# Fitting an antibody to a nucleotidyltransferase domain protein

A proline sits in a loop of the target, a polymerase beta nucleotidyltransferase domain-containing protein, with hydrophobic residues on either side and charged helices nearby. The binder is an antibody Fv modelled against this site.

Target sequence: MGIARMQTNQVVGQNVLSLVEQKVRELARTILASESYVKIFVFGSQATGRSVTRSDIDLGIDVGHPIAPEDLAAIREALDGLPILQRVDVVDFSSVDETFKAVALQKIKNVYERQAA

Starting antibody: VH: QVQLQESGPGLVKPSQTLSLTCSFSGFSLTTEGLGVGWIRQPSGKGLEWLAHIFWDDGKRYNPSLKSRLTISKDTSKNQVSLKITSVTAADTAVYFCAHLSQEYSYFGYWGQGTLVTVSS VL: DIQMTQSTSSLSASVGDRVTITCRASQSIWNVLNWYQQKPGKAVKLLIYYTNNLQSGVPSRFSGSGSGTDYTLTISSLQQEDFATYFCQQTFTRPWTFGQGTKLEIK

The two are predicted to dock like this:
């Protein structure tokens, strides 16, 4: 990946995560606008966040109930369109078992949160 | 040196299928993060993104034309093809192919363009 | 769909002038904005990607800036060869869309 390869320093990592975070905020206000509870976070991240270039970004979404299949598909499509090399893997956290949750939630970075008062 | 060149029929009759080929050199679709896109420009008008294809065979289409578009690649020949079915006068334009970087999503190098006229 | 608006369709300036071309997105595009130059009979040329990254081989008199919905291309000292039409493009959200273009005419 010669001359087109981006730098692997902190600036590159912040740019990628910043774009993911901005798209997530947009999607929370559009596709998930009717949800009174929304929590979106990055989980399963590599030790430094500067891992090898082929690493996926794991994104968890919790709206307190299973996300409608068409909404989840639209979210995945929008994130696939980001101008980054990494894949964004989206997990509906209301649809995973408790063992998976316990491990994944040990280290997360919150991206978006909306709660009814 | 990156170079791309479009080839096409020049003239196509309404309702037929327009077939375009992009031949390129100076890069390969075996390279992660690279692709080729198609953009068109009707005379005196702006640019319209049509479709693109990436090294991993990922394909994306402008939804306004998606049902009529088919993009494909032949990596060993350094070629990308675009087909547009059921053409009308509205499809008359200069058609460009361009090198595409997935990172930041920009068209780094463009062909010179090929004019396609849809007329009976 | 995100509309890209270049409010000035044509602009006249003299060699040596500082020229600014503006582009506005109908919603925030978070700096995922490219600039292209088109001359009659020539291949389109990328000038700037991701708001302010200068493409290889593009003269340093070209620069870009902006954020959110508002972006600019600046030519710090206009040259005779800069007569062209300039397009912005957003690639934050598909379908990818271009501005209508700003034609720069040299007095």

Every structure and every effect on binding here is a computed prediction, not a measurement. Residues are numbered sequentially along each chain, without an antibody numbering scheme.

At the start, the target's proline, P83, lies against CDR-H3 and CDR-L1. The light chain also reaches the target helix bearing N15, L19, Q22 and K23, while heavy-chain R60 and light-chain R94 meet an acidic patch formed by target E77 and D80. Each step edits the incumbent, the best design so far, and is compared with it.

## The acidic patch and the adjoining backbone

Step 1 is heavy-chain G58→K in CDR-H2, where glycine has no lasting contact with the target. Basically, the edit pushes predicted binding upward. The lysine lies against target D80 and forms a salt bridge with it, probably supplying both reach and a complementary charge that glycine lacks. This variant becomes the incumbent.

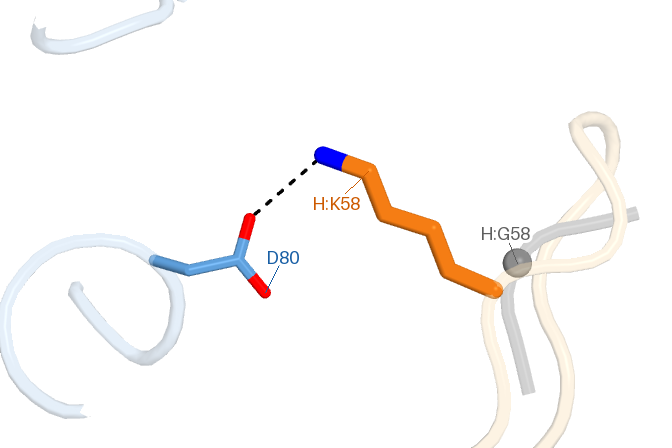
Heavy-chain G58→K beside target D80, with the old side chain gray, the new one orange and target residues blue. In every panel, a dashed line is a polar contact in that particular model; the discussion ignores those that don't recur across predictions.

Step 2 exchanges that lysine, paired with target D80, through heavy-chain K58→R. If the antibody is edited this way, it is expected to bind about as strongly. Arginine keeps the salt bridge but not the packing, and light-chain R94 gains a bridge to the same aspartate. Either positive side chain seems to serve, and lysine stays.

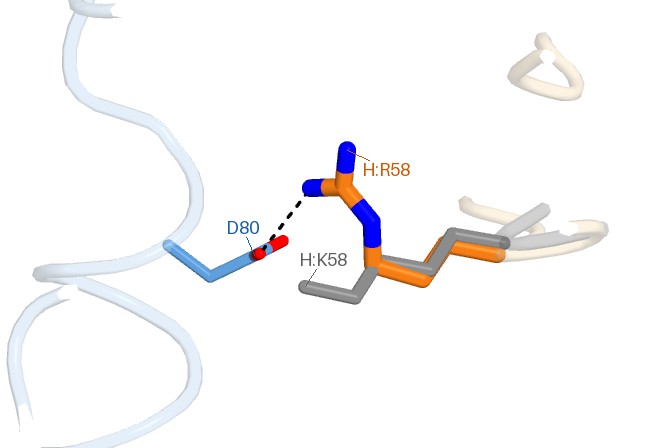
Heavy-chain K58→R beside target D80.

Step 3 is heavy-chain Q102→K in CDR-H3. The glutamine hydrogen-bonds to the backbone of target I84 and rests against target L85. Relative to the incumbent, the edit makes the modelled interaction stronger. Lysine hydrogen-bonds to the target backbone at D80, L82 and I84, where helix gives way to loop. Carbonyl oxygens are often left exposed at the end of a helix, so this spot likely suits an ammonium group. The edit is carried forward.

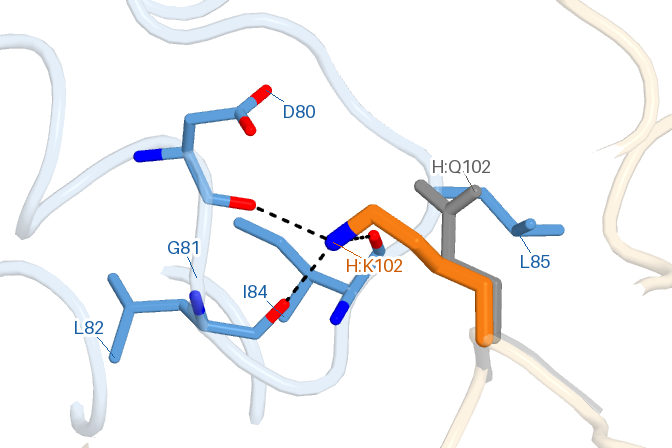
Heavy-chain Q102→K with target D80, G81, L82, I84 and L85.

Step 4, light-chain R94→H in CDR-L3, replaces an arginine that forms a salt bridge with target E77 and hydrogen-bonds to its backbone. The result to note is that predicted binding stays about level. Histidine only grazes target G81, but heavy-chain R60 picks up a hydrogen bond to the backbone of target E77, which may offset the loss. The incumbent stands.

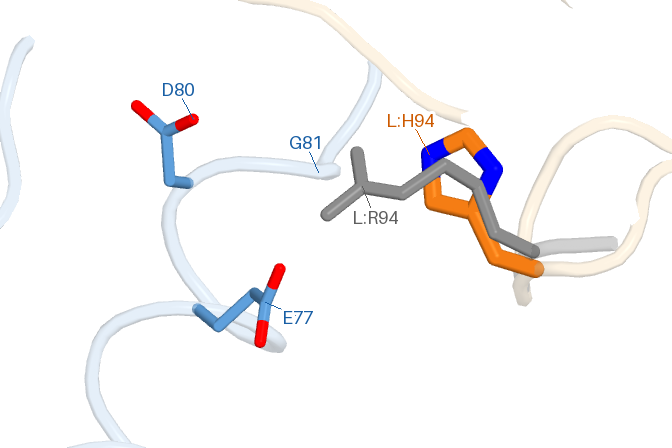
Light-chain R94→H with target E77, D80 and G81.

## The light-chain rim and the proline loop

Step 5 is light-chain Q27→K in CDR-L1, where glutamine just brushes target E26. The modelled interface after this edit is plausibly as stable as before. The antibody shifts on the target, and the lysine finds no consistent partner. A nearby acid is apparently not enough to secure a salt bridge, and the edit is set aside.

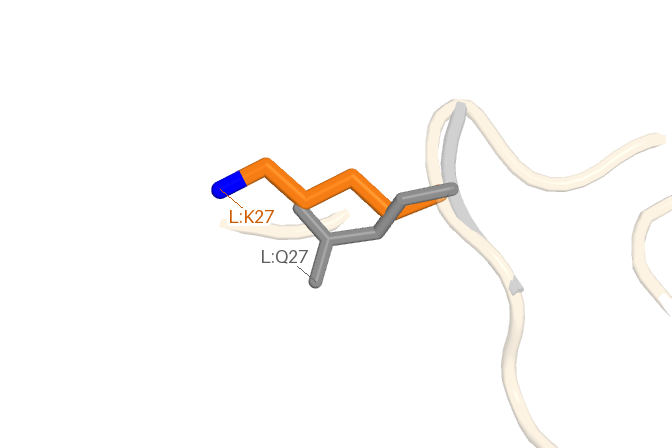
Light-chain Q27→K, with the old binder laid onto the new pose and no target residue close enough to draw.

Step 6 is heavy-chain Y104→R in CDR-H3. The tyrosine's backbone hydrogen-bonds to the backbone of target P83. In essence, the edit pushes predicted binding sharply downward. The variant has no reliable placement on the target and is dropped. A main-chain bond does not explain this sensitivity to the side chain; perhaps the ring helps hold CDR-H3 in shape.

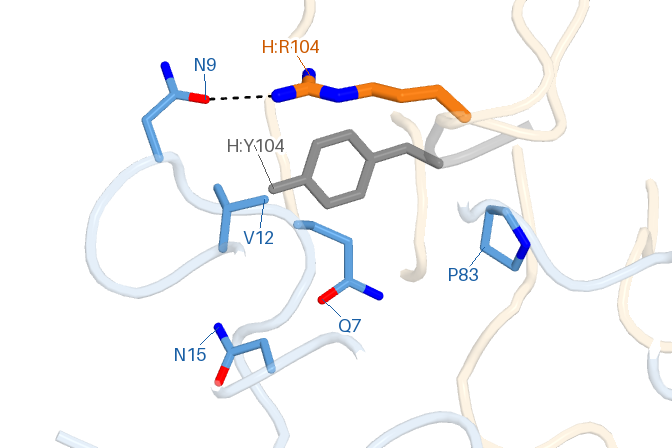
Heavy-chain Y104→R with target Q7, N9, V12, N15 and P83.

Step 7 reverses the charge next door with heavy-chain E103→K, at a glutamate that leans on target L85. So edited, the antibody is predicted to bind about as strongly as the incumbent. Lysine leans on the same leucine, while light-chain R94 loses its salt bridge with target E77. The contact probably relies on the methylene groups that both side chains share. Glutamate is retained.

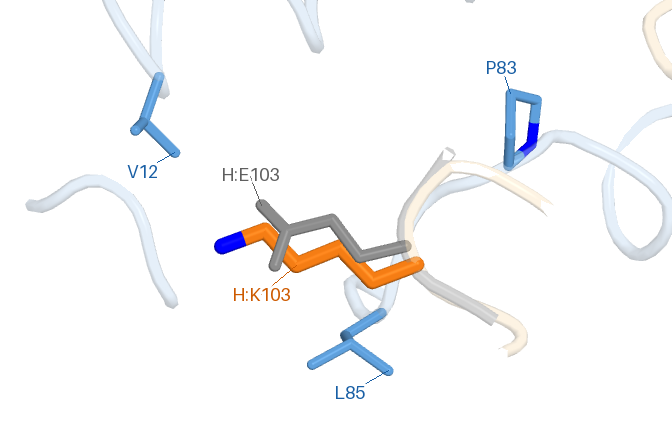
Heavy-chain E103→K with target V12, P83 and L85.

Step 8 is light-chain T91→Q in CDR-L3, where threonine scarcely reaches target G81. Compared with the incumbent, the edit makes the predicted interaction far weaker. No dependable bound arrangement emerges, and threonine stays. So faint a contact cannot account for the loss, though a longer side chain might crowd the interface or disturb its own loop.

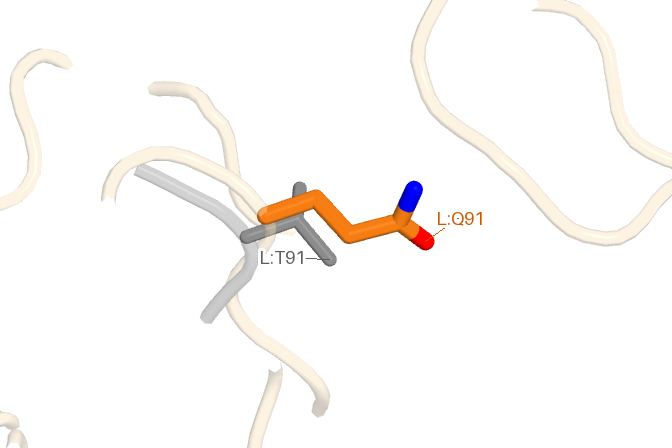
Light-chain T91→Q, with no target residue near enough to be shown.

Step 9, heavy-chain S105→R, replaces a small CDR-H3 residue that sits against target P83. Note the effect: computed binding falls steeply. The antibody can no longer be placed with confidence. Arginine's length, its charge or both may be hard to accommodate beside the proline, and the edit is discarded.

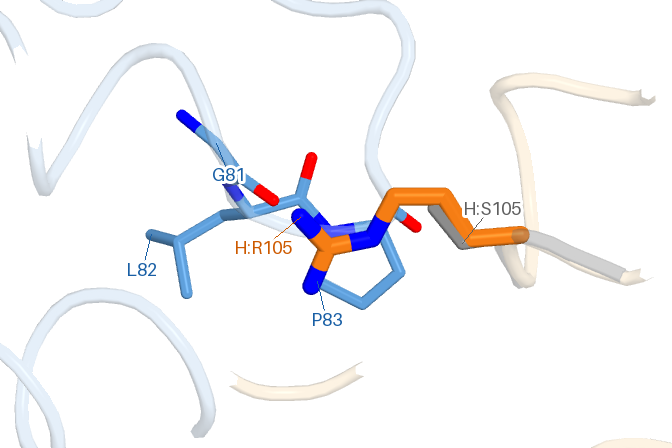
Heavy-chain S105→R, laid onto the earlier design's pose, with target G81, L82 and P83.

Step 10 is light-chain V32→Y in CDR-L1, where valine also touches target P83. The modelled interface after this edit is plausibly far less stable. Tyrosine still meets the proline, reaches target L19 and hydrogen-bonds to target Q14, which heavy-chain Y104 now touches too. However, the antibody moves: heavy-chain K102 loses its bond to the target L82 backbone, and light-chain Y50 and F92 lose their packing against target N15 and K23, respectively. The bulky ring seems to win local contacts at the expense of the wider fit. Valine remains.

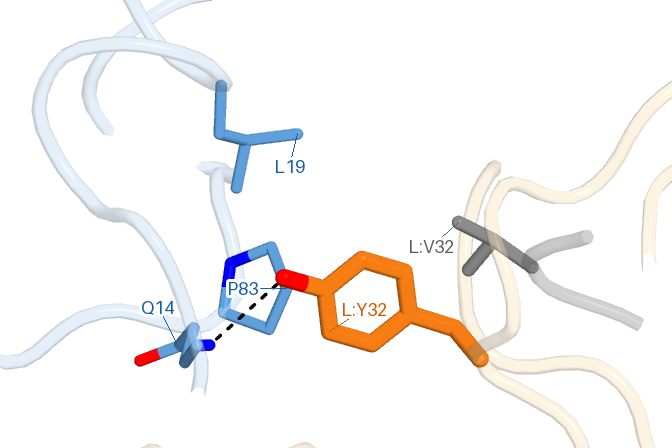
Light-chain V32→Y with target Q14, L19 and P83.

## The helix face and the neighbouring loop

Step 11 is light-chain F92→V in CDR-L3. The phenylalanine spans target L19 and K23 on the helix and L82 in the loop. Put simply, the edit pushes predicted binding downward. Valine only skims target K23, G81 and L82, and the antibody shifts, with light-chain W30 gaining a hydrogen bond to target Q22 and contact with K23. These gains apparently cannot replace the ring's broad nonpolar surface, and the incumbent holds.

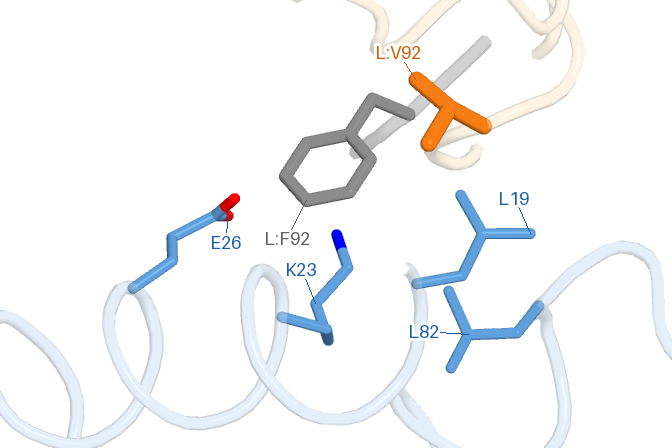
Light-chain F92→V with target L19, K23, E26 and L82.

Step 12, heavy-chain K102→F, replaces the lysine bonded to the backbone of target D80, L82 and I84. With this edit, the antibody is expected to bind far less strongly. Its position on the target becomes uncertain. Unlike lysine or glutamine, phenylalanine has no side-chain hydrogen-bond donor, so it likely presses a bulky ring against carbonyls it cannot satisfy. Lysine is kept.

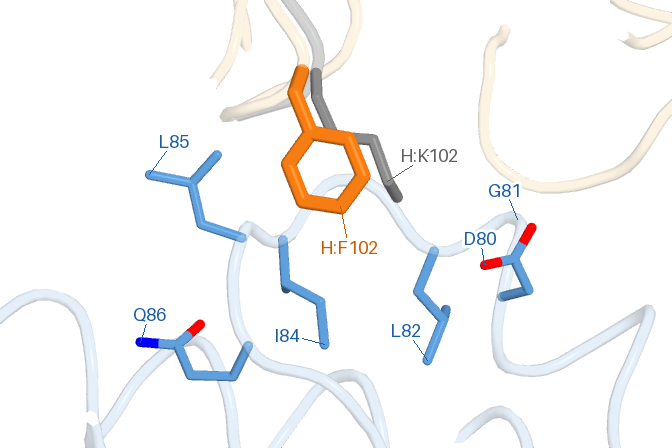
Heavy-chain K102→F, laid onto the earlier design's pose, with target D80, G81, L82, I84, L85 and Q86.

Step 13 is light-chain W30→F in CDR-L1, where tryptophan rests on target Q22. Relative to the incumbent, the edit makes the computed interaction neither clearly stronger nor weaker. Phenylalanine keeps that contact, although light-chain Y50 stops packing against target N15. The smaller ring appears sufficient, but the edit is not adopted.

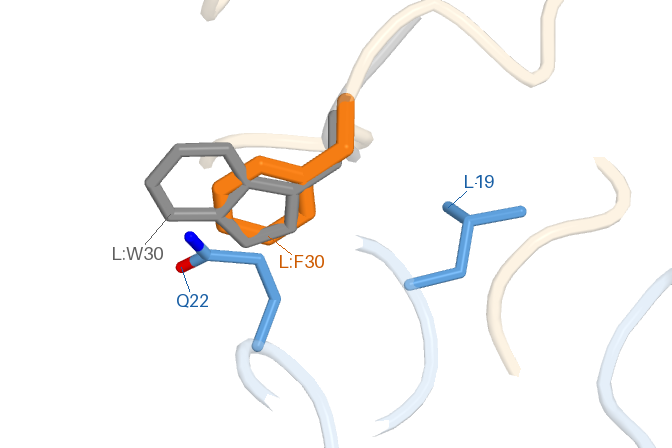
Light-chain W30→F with target L19 and Q22.

Step 14, light-chain F92→W, changes the ring lying across target L19, K23 and L82. The result to note is that predicted binding goes up. Tryptophan preserves those contacts, extends to target Q22 and hydrogen-bonds to target E26, while its backbone bonds to target K23. Light-chain R94 loses its salt bridge with target E77. The indole probably suits this partly polar surface because it combines a wider face with an NH donor. This variant becomes the incumbent.

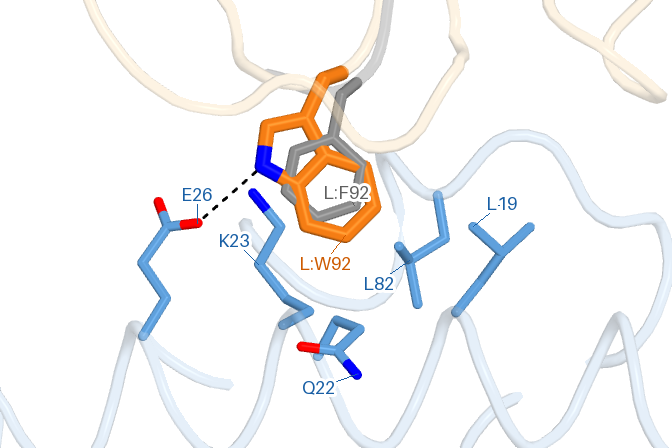
Light-chain F92→W with target L19, Q22, K23, E26 and L82.

Step 15 repeats light-chain W30→F, now that the old residue shares target Q22 with light-chain W92. The predicted interface afterward is plausibly as stable as before. Phenylalanine again rests on the glutamine, suggesting that either aromatic works in both backgrounds. Tryptophan stays.

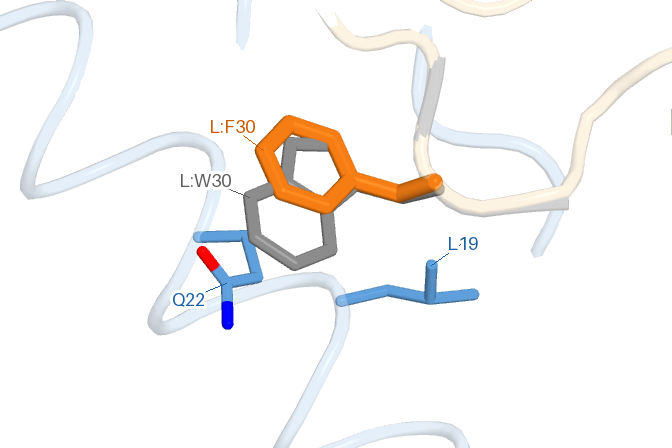
Light-chain W30→F beside target L19 and Q22.

## The acidic helix and the proline

Step 16 is light-chain R94→Q. In this incumbent, the arginine hydrogen-bonds to the backbone of target E77. Basically, the edit moves predicted binding in neither direction. Glutamine makes only glancing contact with target G81, as histidine does, which suggests that the arginine's bonds add little net stability. The incumbent is unchanged.

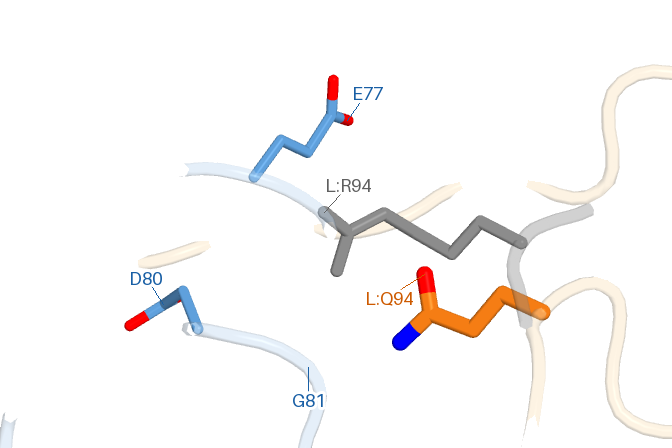
Light-chain R94→Q with target E77, D80 and G81.

Step 17 is heavy-chain S105→L, at the serine touching target P83. If the antibody takes this edit, it is predicted to bind about as strongly. Leucine keeps the proline contact, and heavy-chain K102 gains contact with target L85. Since leucine fits, arginine's penalty here probably reflects charge or extra reach more than a strict need for a small residue. Serine is retained.

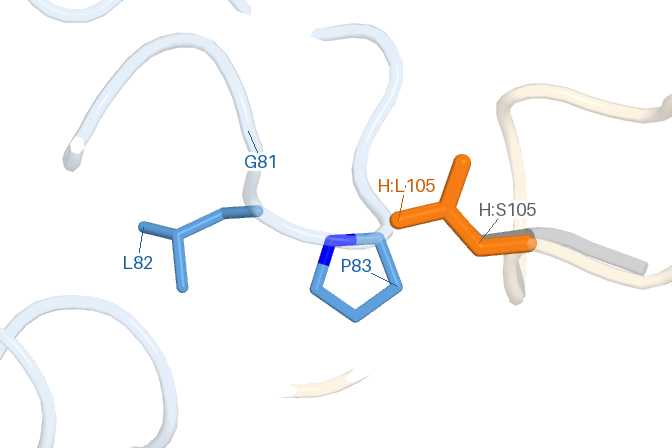
Heavy-chain S105→L with target G81, L82 and P83.

## The whole interface

The best design overall comes from step 14 and carries heavy-chain G58→K + heavy-chain Q102→K + light-chain F92→W. Its predicted binding is far better than that of the starting antibody, and its interface is modelled with confidence.

Final antibody: VH: QVQLQESGPGLVKPSQTLSLTCSFSGFSLTTEGLGVGWIRQPSGKGLEWLAHIFWDDKKRYNPSLKSRLTISKDTSKNQVSLKITSVTAADTAVYFCAHLSKEYSYFGYWGQGTLVTVSS VL: DIQMTQSTSSLSASVGDRVTITCRASQSIWNVLNWYQQKPGKAVKLLIYYTNNLQSGVPSRFSGSGSGTDYTLTISSLQQEDFATYFCQQTWTRPWTFGQGTKLEIK

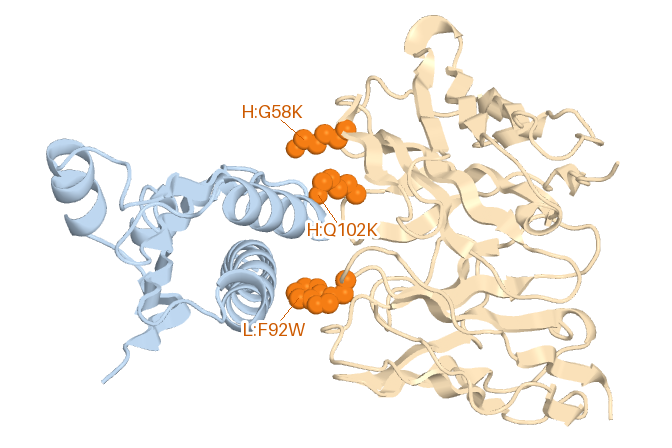
The final complex, with the target pale blue, the binder pale orange and side chains that differ from the start as orange spheres.

The predictions favor a positive side chain at heavy-chain 58 to pair with target D80, and lysine at heavy-chain 102 to donate hydrogen bonds to the backbone around target P83. At light-chain 92 they favor a large aromatic spanning helix and loop, with tryptophan ahead of phenylalanine and phenylalanine ahead of valine.

The final model also has salt bridges from heavy-chain E32 to target R54 and from heavy-chain R60 to target E77 and D80, plus hydrogen bonds from light-chain Y50 to target N15 and light-chain T93 to target K23. No edit tests these residues directly. Heavy-chain 103 and light-chain 27, 30 and 94 tolerate the replacements tried without predicted gain.

Around the proline, the predictions favor keeping heavy-chain Y104, the compact light-chain V32 and T91, and an uncharged residue such as serine or leucine at heavy-chain 105. They argue against arginine at heavy-chain 104 or 105, a nonpolar ring at heavy-chain 102, and added bulk at light-chain 32 or 91.